User: The target is cysteine dioxygenase from Streptomyces, possibly a single domain of it. Where does my 86-residue minibinder sit on it?

Target: MQPPREHPVTVAEFAGLACSIAADRSQWEHLVAYDATTRWNHLLRTGPGYEAWLLSWVPGQGSGLHDHGRSSGVLTVLVGTLTERTGRGMRALSEGAQRVFAPGYVHEVVNDTLEPAASLHVYYPGLTEMPMHTSGRCAAHTDPRPVNA

Starting binder: SRYTIGDAVDALKKVLSREDAIKLARGFAFMFKLYKKQGFSDEEIRRRLKKAFRRVVNYPSIRRVVDDELAEELFEVLFDVAKDLF

Predicted structure:
């Protein structure tokens, strides 16, 4: 059964959209800013069944442990390196790295480096909620890794 | 200013590769400048930058050549250079 035409398109198409935006710096580079007091974000574009956001991360900034409710997501690293943390462990995401998340996927994203970072997030459907979770299990899986490890 | 980012890079190059020294020096200077622009005191900036610096120097590749004592010395050089610049 296919979704109605106004609803999200395929995962591959959203990942491709994200790659297309990331590869064309003129679409985002001039917009990215950094804010040490409140993690910066910027709605880049909306389309049928999706939203695309730019996020920046100064060293030490993180999302906290969360999920995206009913939305799927594609995270693409534009600048620097981010660390994804889950109850199972951690993963370094270097510039150009891409992650796809199903609805209800629980994770935390943080900048564990001394360099600024930026990322592009495509949500389909667009976000209506971002439930926060207790971080009690994260301490057992914290393992600082070198940038690009 | 009496110092440049190159002075910070030169200090780091004594123990790190050129690429790593440049990245660390640039990131440190960028963050110091950002904190100053946003009104943080020098004490608060030191606290924040030291925390981030400690995470970076604990990377295995860096930890192999930089012990705790050297890390503190390098941090103070970086901070003094940034404070002079900004």
């Amino acid at each position: 059964m296919q979704p109605p035409r106004e609803h999200p398109v395929t995962v591959a198409e959203f990942a491709g959209l994200a790659c297309s935006i990331a590869a064309d710096r003129s679409q985002w580079e001039h917009l990215v800013a950094y804010d040490a007091t409140t993690r910066w974000n910027h709605l880049l574009r909306t389309g049928p069944g999706y939203e695309a956001w730019l996020l920046s991360w100064v060293p030490g900034q993180g999302s906290g442990l969360h999920d995206h409710g009913r939305s799927s997501g594609v995270l693409t690293v534009l600048v620097g390196t981010l660390t994804e943390r889950t109850g199972r462990g951690m993963r370094a995401l270097s510039e150009g790295a891409q992650r796809v998340f199903a609805p209800g996927y629980v994770h935390e994203v943080v900048n564990d480096t001394l360099e600024p970072a930026a990322s592009l997030h495509v949500y389909y459907p667009g976000l209506t909620e971002m439930p926060m979770h207790t971080s009690g299990r994260c301490a057992a899986h914290t393992d600082p890794r070198p940038v690009n490890a | 200013s009496r110092y440049t980012i190159g002075d910070a890079v030169d200090a780091l190059k004594k123990v790190l590769s050129r690429e790593d020294a440049i990245k660390l020096a640039r990131g440190f200077a960028f963050m110091f400048k950002l904190y100053k622009k946003q009104g943080f005191s020098d004490e608060e900036i030191r606290r924040r930058l030291k925390k981030a610096f400690r995470r970076v120097v604990n990377y295995p590749s860096i930890r192999r050549v930089v012990d705790d004592e050297l890390a503190e010395e390098l941090f103070e050089v970086l901070f003094d250079v940034a404070k002079d610049l900004f």

Reply: It covers target loops around Tyr34 to Ala36, Val58 to Pro59, and Asp112 to Pro116, mainly using helix 2. The structures and binding outcomes here are computed predictions, and none has been measured. Each step is compared with the baseline, the best design so far.

User: What does Leu34→Met do?

Reply: It is predicted to be harmful. On binder helix 2, Leu34 rests against target Tyr34 and Ala36, whereas the methionine variant has no reliable placement. Branched leucine may fit there better than a flexible chain.

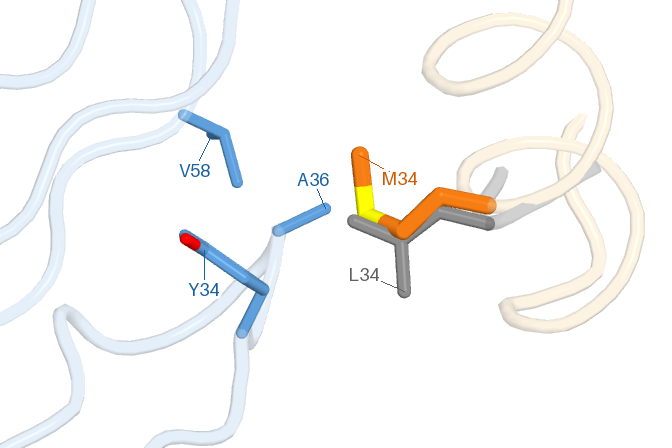
Leu34→Met, with the old side chain gray, the new one orange, and target Tyr34, Ala36 and Val58 blue. Only one of the repeated predictions is pictured each time, with dashes for its possible hydrogen bonds; only those that persist from model to model count as bonds in the text.

User: And Phe40→Asp?

Reply: This step is also predicted to be harmful. Phe40, in a binder loop, only grazes target Ala36 and Thr37, yet aspartate leaves the pose uncertain. Such light contacts hardly explain the loss.

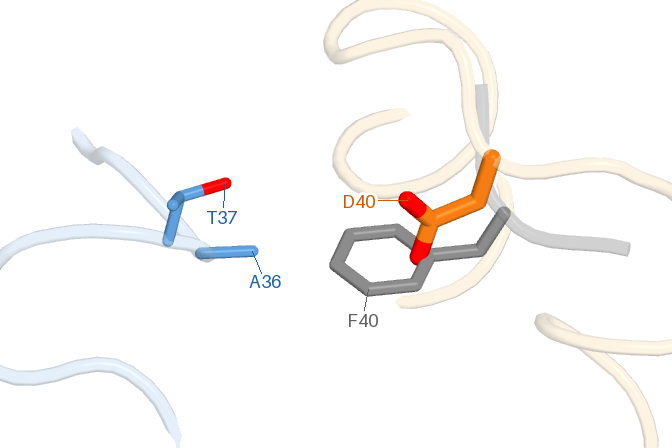
Phe40→Asp beside target Ala36 and Thr37.

User: How about Asp20→Leu with Ala52→Gly?

Reply: The pair is predicted to be helpful and becomes the baseline. Binder position 20, on helix 2, has no lasting target contact before or after. On helix 3, Ala52 brushes target Pro59 and Leu114, while glycine makes no stable contact. The contacts don't explain the gain.

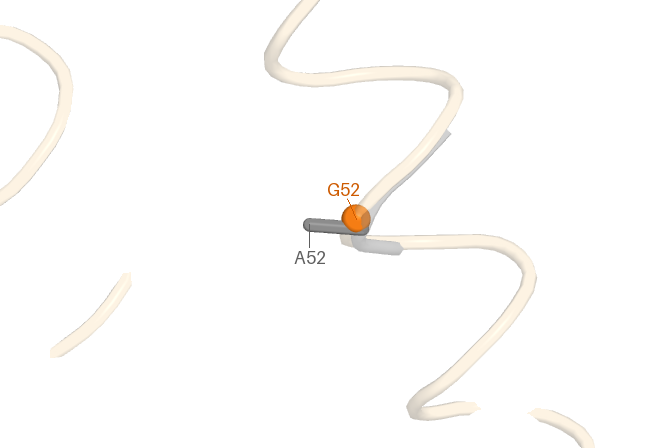
Ala52→Gly, with the old binder overlaid on the new pose.

User: What about Lys23→Phe with Gln38→Met?

Reply: They are predicted to be very harmful, leaving no dependable pose. On binder helix 2, Lys23 lies against target Leu114, and Gln38 hydrogen-bonds to target Asp35 and the Ala36 backbone. Methionine cannot replace those bonds, though either mutation could be responsible.

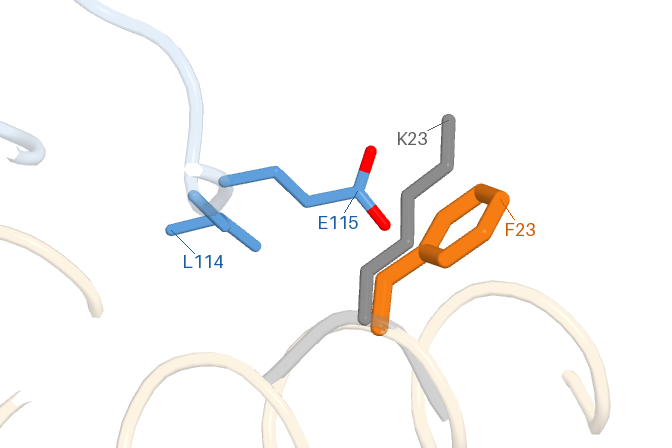
Lys23→Phe overlaid on the earlier pose, near target Leu114 and Glu115.

User: Gln38→Lys with Tyr59→His?

Reply: Again the prediction is very harmful, and the binder's placement is unresolved. Gln38's hydrogen bonds are at stake, as are binder loop residue Tyr59's bond to the target Asp112 backbone and its contact with Leu114. The two effects cannot be separated.

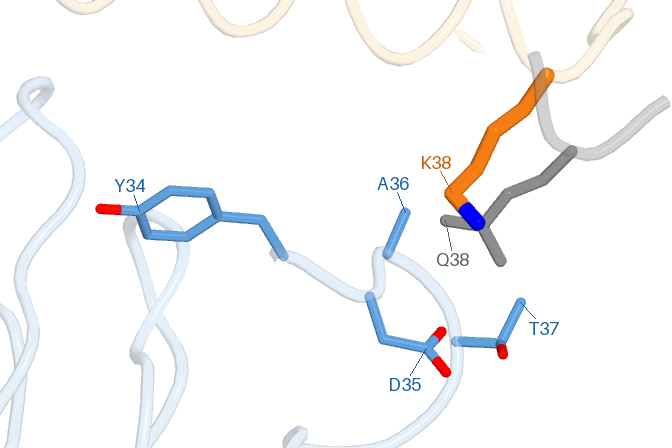
Gln38→Lys beside target Tyr34, Asp35, Ala36 and Thr37.

User: What happens with Lys23→Glu, Leu34→Lys and Tyr59→Phe?

Reply: Together they are predicted to be very harmful. Binder Lys23 and Tyr59 meet target Leu114 in the baseline, and Leu34 covers target Tyr34, Asp35 and Ala36; the variant has no convincing pose. Burying a charge at position 34 is one possible cause.

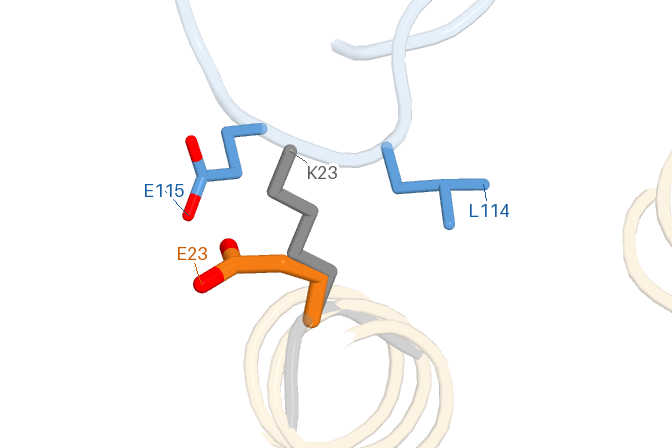
Lys23→Glu overlaid on the earlier pose, near target Leu114 and Glu115.

User: And Met31→Glu alone?

Reply: It is predicted to be very harmful. Met31, on binder helix 2, nestles against target Ala36 and Val58, and glutamate leaves the docking uncertain. Those nonpolar side chains probably cannot compensate a carboxylate for losing its water.

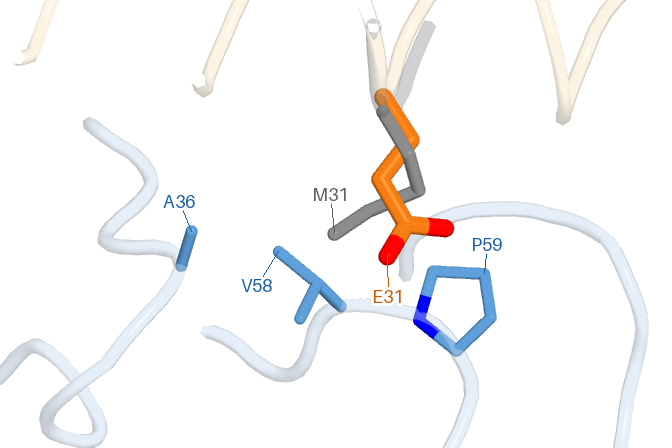
Met31→Glu overlaid on the earlier pose, near target Ala36, Val58 and Pro59.

User: What about Ala8→Met with Met31→Val?

Reply: This pair is predicted to be very harmful, with no trustworthy pose. Binder Ala8, on helix 1, has no regular target contact, but enlarging it could disturb the fold. Valine could also fall short of target Ala36 and Val58. Neither cause is isolated.

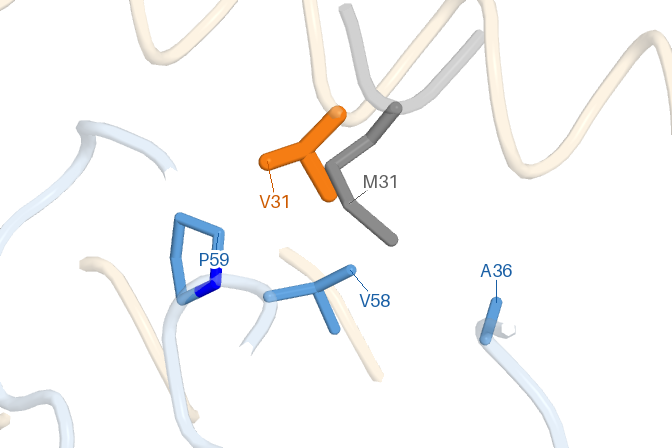
Met31→Val beside target Ala36, Val58 and Pro59.

User: Gln38→Asp with Phe40→Tyr?

Reply: The step is predicted to be very harmful. The baseline has Gln38's hydrogen bonds and Phe40 against target Thr37, while the variant cannot be placed reliably. Aspartate is shorter than glutamine and might repel target Asp35, though the tyrosine may contribute.

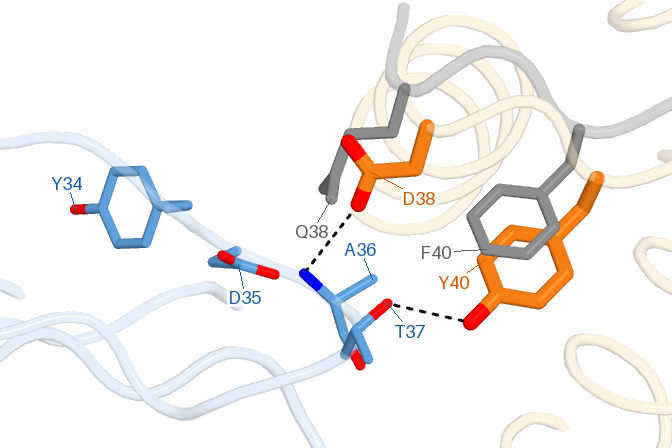
Gln38→Asp and Phe40→Tyr beside target Tyr34, Asp35, Ala36 and Thr37.

User: What does Gly27→Phe do?

Reply: It is predicted to be helpful and is carried forward. Gly27, on binder helix 2, scarcely reaches target Leu114, whereas phenylalanine presses against both Pro59 and Leu114. The ring probably fills a hydrophobic gap. The gain comes despite binder Tyr59 losing its hydrogen bond to the target Asp112 backbone.

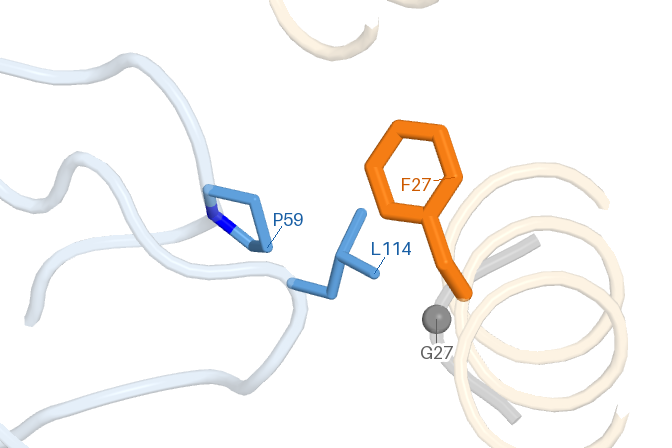
Gly27→Phe beside target Pro59 and Leu114.

User: And Phe30→Tyr?

Reply: That mutation is predicted to be very harmful. Phe30, on binder helix 2, sits against target Tyr34, Val58 and Pro116; with tyrosine, no clear pose emerges. This largely nonpolar patch may lack room or a partner for the hydroxyl.

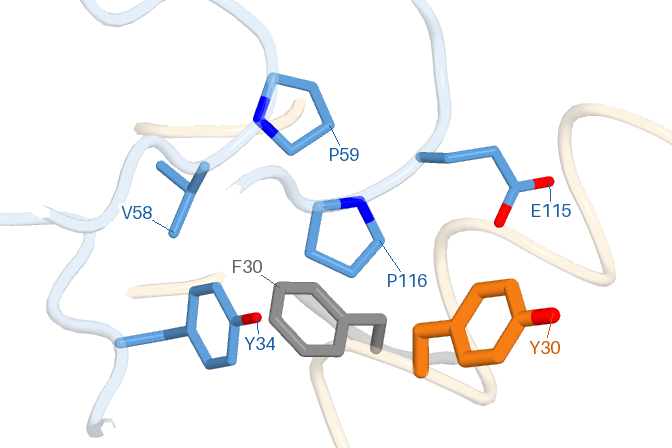
Phe30→Tyr among target Tyr34, Val58, Pro59, Glu115 and Pro116.

User: How do Lys23→Glu, Leu24→Lys and Phe30→Val fare?

Reply: They are predicted to be very harmful, and the pose becomes doubtful. Binder Lys23 and Leu24 both lean on target Leu114, which may suit the new charges poorly. Valine probably cannot span Phe30's patch either, so blame may be shared.

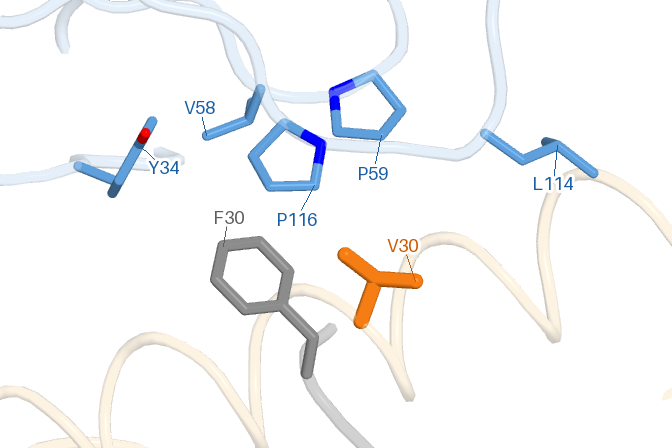
Phe30→Val among target Tyr34, Val58, Pro59, Leu114 and Pro116.

User: Tyr59→Phe with Ser61→Glu?

Reply: Predicted to be helpful as a pair, both join the baseline. Binder Tyr59 touches target Asp112, while Phe59 also reaches Thr113 and Leu114, although binder Leu24 loses its Leu114 contact. Position 61, on helix 4, has no persistent contact either way. With its hydrogen bond already gone, tyrosine may be dispensable, but neither mutation earns sole credit.

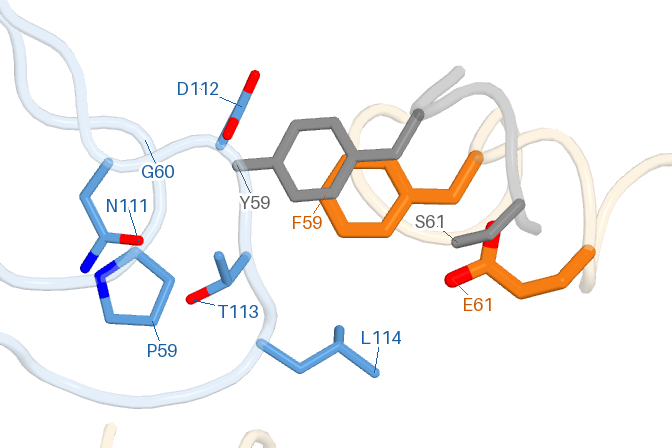
Tyr59→Phe and Ser61→Glu, with target residues including Asp112, Thr113 and Leu114.

User: What about Phe30→Met?

Reply: It is predicted to be very harmful. Methionine keeps target Val58 and Pro116 but loses Tyr34. Binder Met31 gains contact with target Ala36, while Gln38 stops packing against target Asp35. Alongside the tyrosine and valine variants, this suggests the patch prefers a plain aromatic ring.

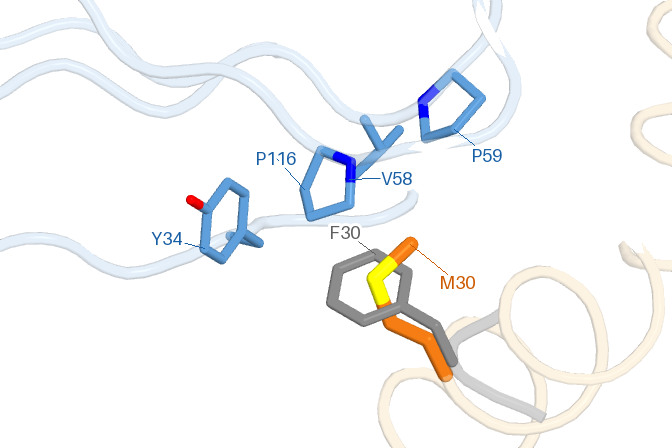
Phe30→Met among target Tyr34, Val58, Pro59 and Pro116.

User: And Met31→Val, Tyr35→Leu and Arg48→Asn?

Reply: The trio is predicted to be helpful and is kept. Binder Met31 rests on target Val58, whereas valine only skims Ala36 and Val58. Leu35, on helix 2, retains tyrosine's contact with target Ala36. On helix 3, Asn48 settles against target Thr37, which arginine only grazes, and Val56 gains target Pro59. The surfaces may fit more closely, but no single mutation can be credited. Val31, part of a harmful pair earlier, is tolerated in this setting.

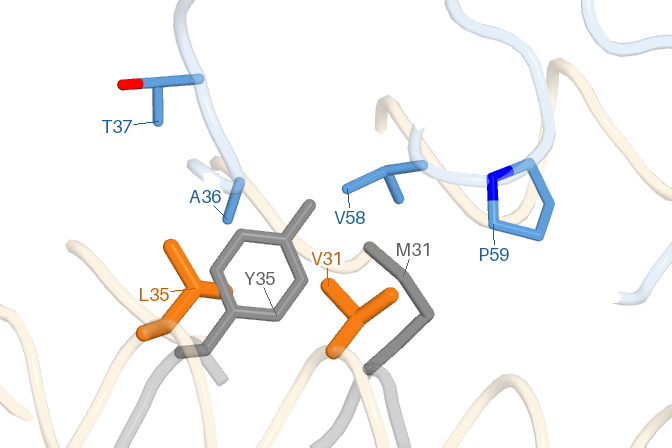
Met31→Val and Tyr35→Leu beside target Ala36, Thr37, Val58 and Pro59.

User: What do Arg18→Glu and Phe53→Tyr do?

Reply: They are predicted to be harmless, with about the same result, so the baseline stays. Neither binder position, on helices 2 and 3 respectively, consistently touches the target before or after, although binder Phe27 loses contact with target Leu114.

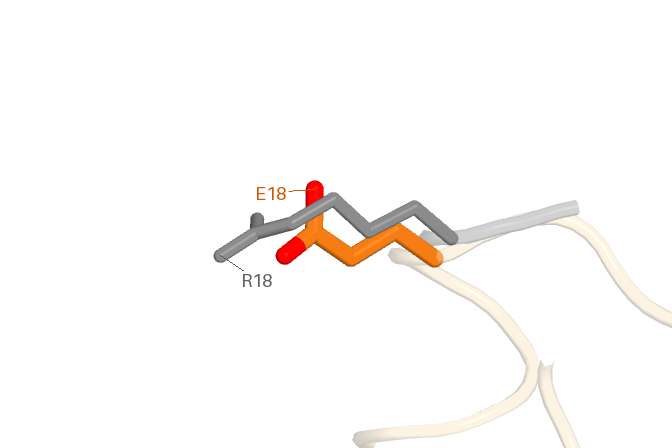
Arg18→Glu, with no target residue close enough to draw.

User: Which design is best overall, and what does this target want?

Reply: The best carries Asp20→Leu, Gly27→Phe, Met31→Val, Tyr35→Leu, Arg48→Asn, Ala52→Gly, Tyr59→Phe and Ser61→Glu. It is predicted to be far better than the start, with a confidently modelled interface.

Its sequence: SRYTIGDAVDALKKVLSRELAIKLARFFAFVFKLLKKQGFSDEEIRRNLKKGFRRVVNFPEIRRVVDDELAEELFEVLFDVAKDLF

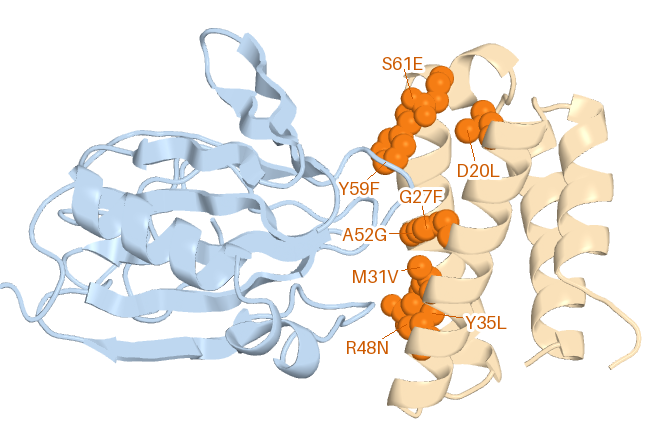
The final complex, with the target pale blue, the binder pale orange and side chains that differ from the start as orange spheres.

The predictions favor a largely hydrophobic helix 2: Phe27 against target Pro59 and Leu114, Phe30 against target Tyr34, Val58 and Pro116, and Leu34 and Leu35 over target Ala36. Binder Lys23, Leu24, Val56, Phe59 and Ile62 surround target Leu114, while binder Phe40 and Asn48 meet target Thr37. They also favor keeping Gln38 for its hydrogen bonds to target Asp35 and the Ala36 backbone, though it is never mutated alone.

They disfavor acidic side chains at binder positions 31 and 40, methionine at 34, and even seemingly mild replacements for Phe30.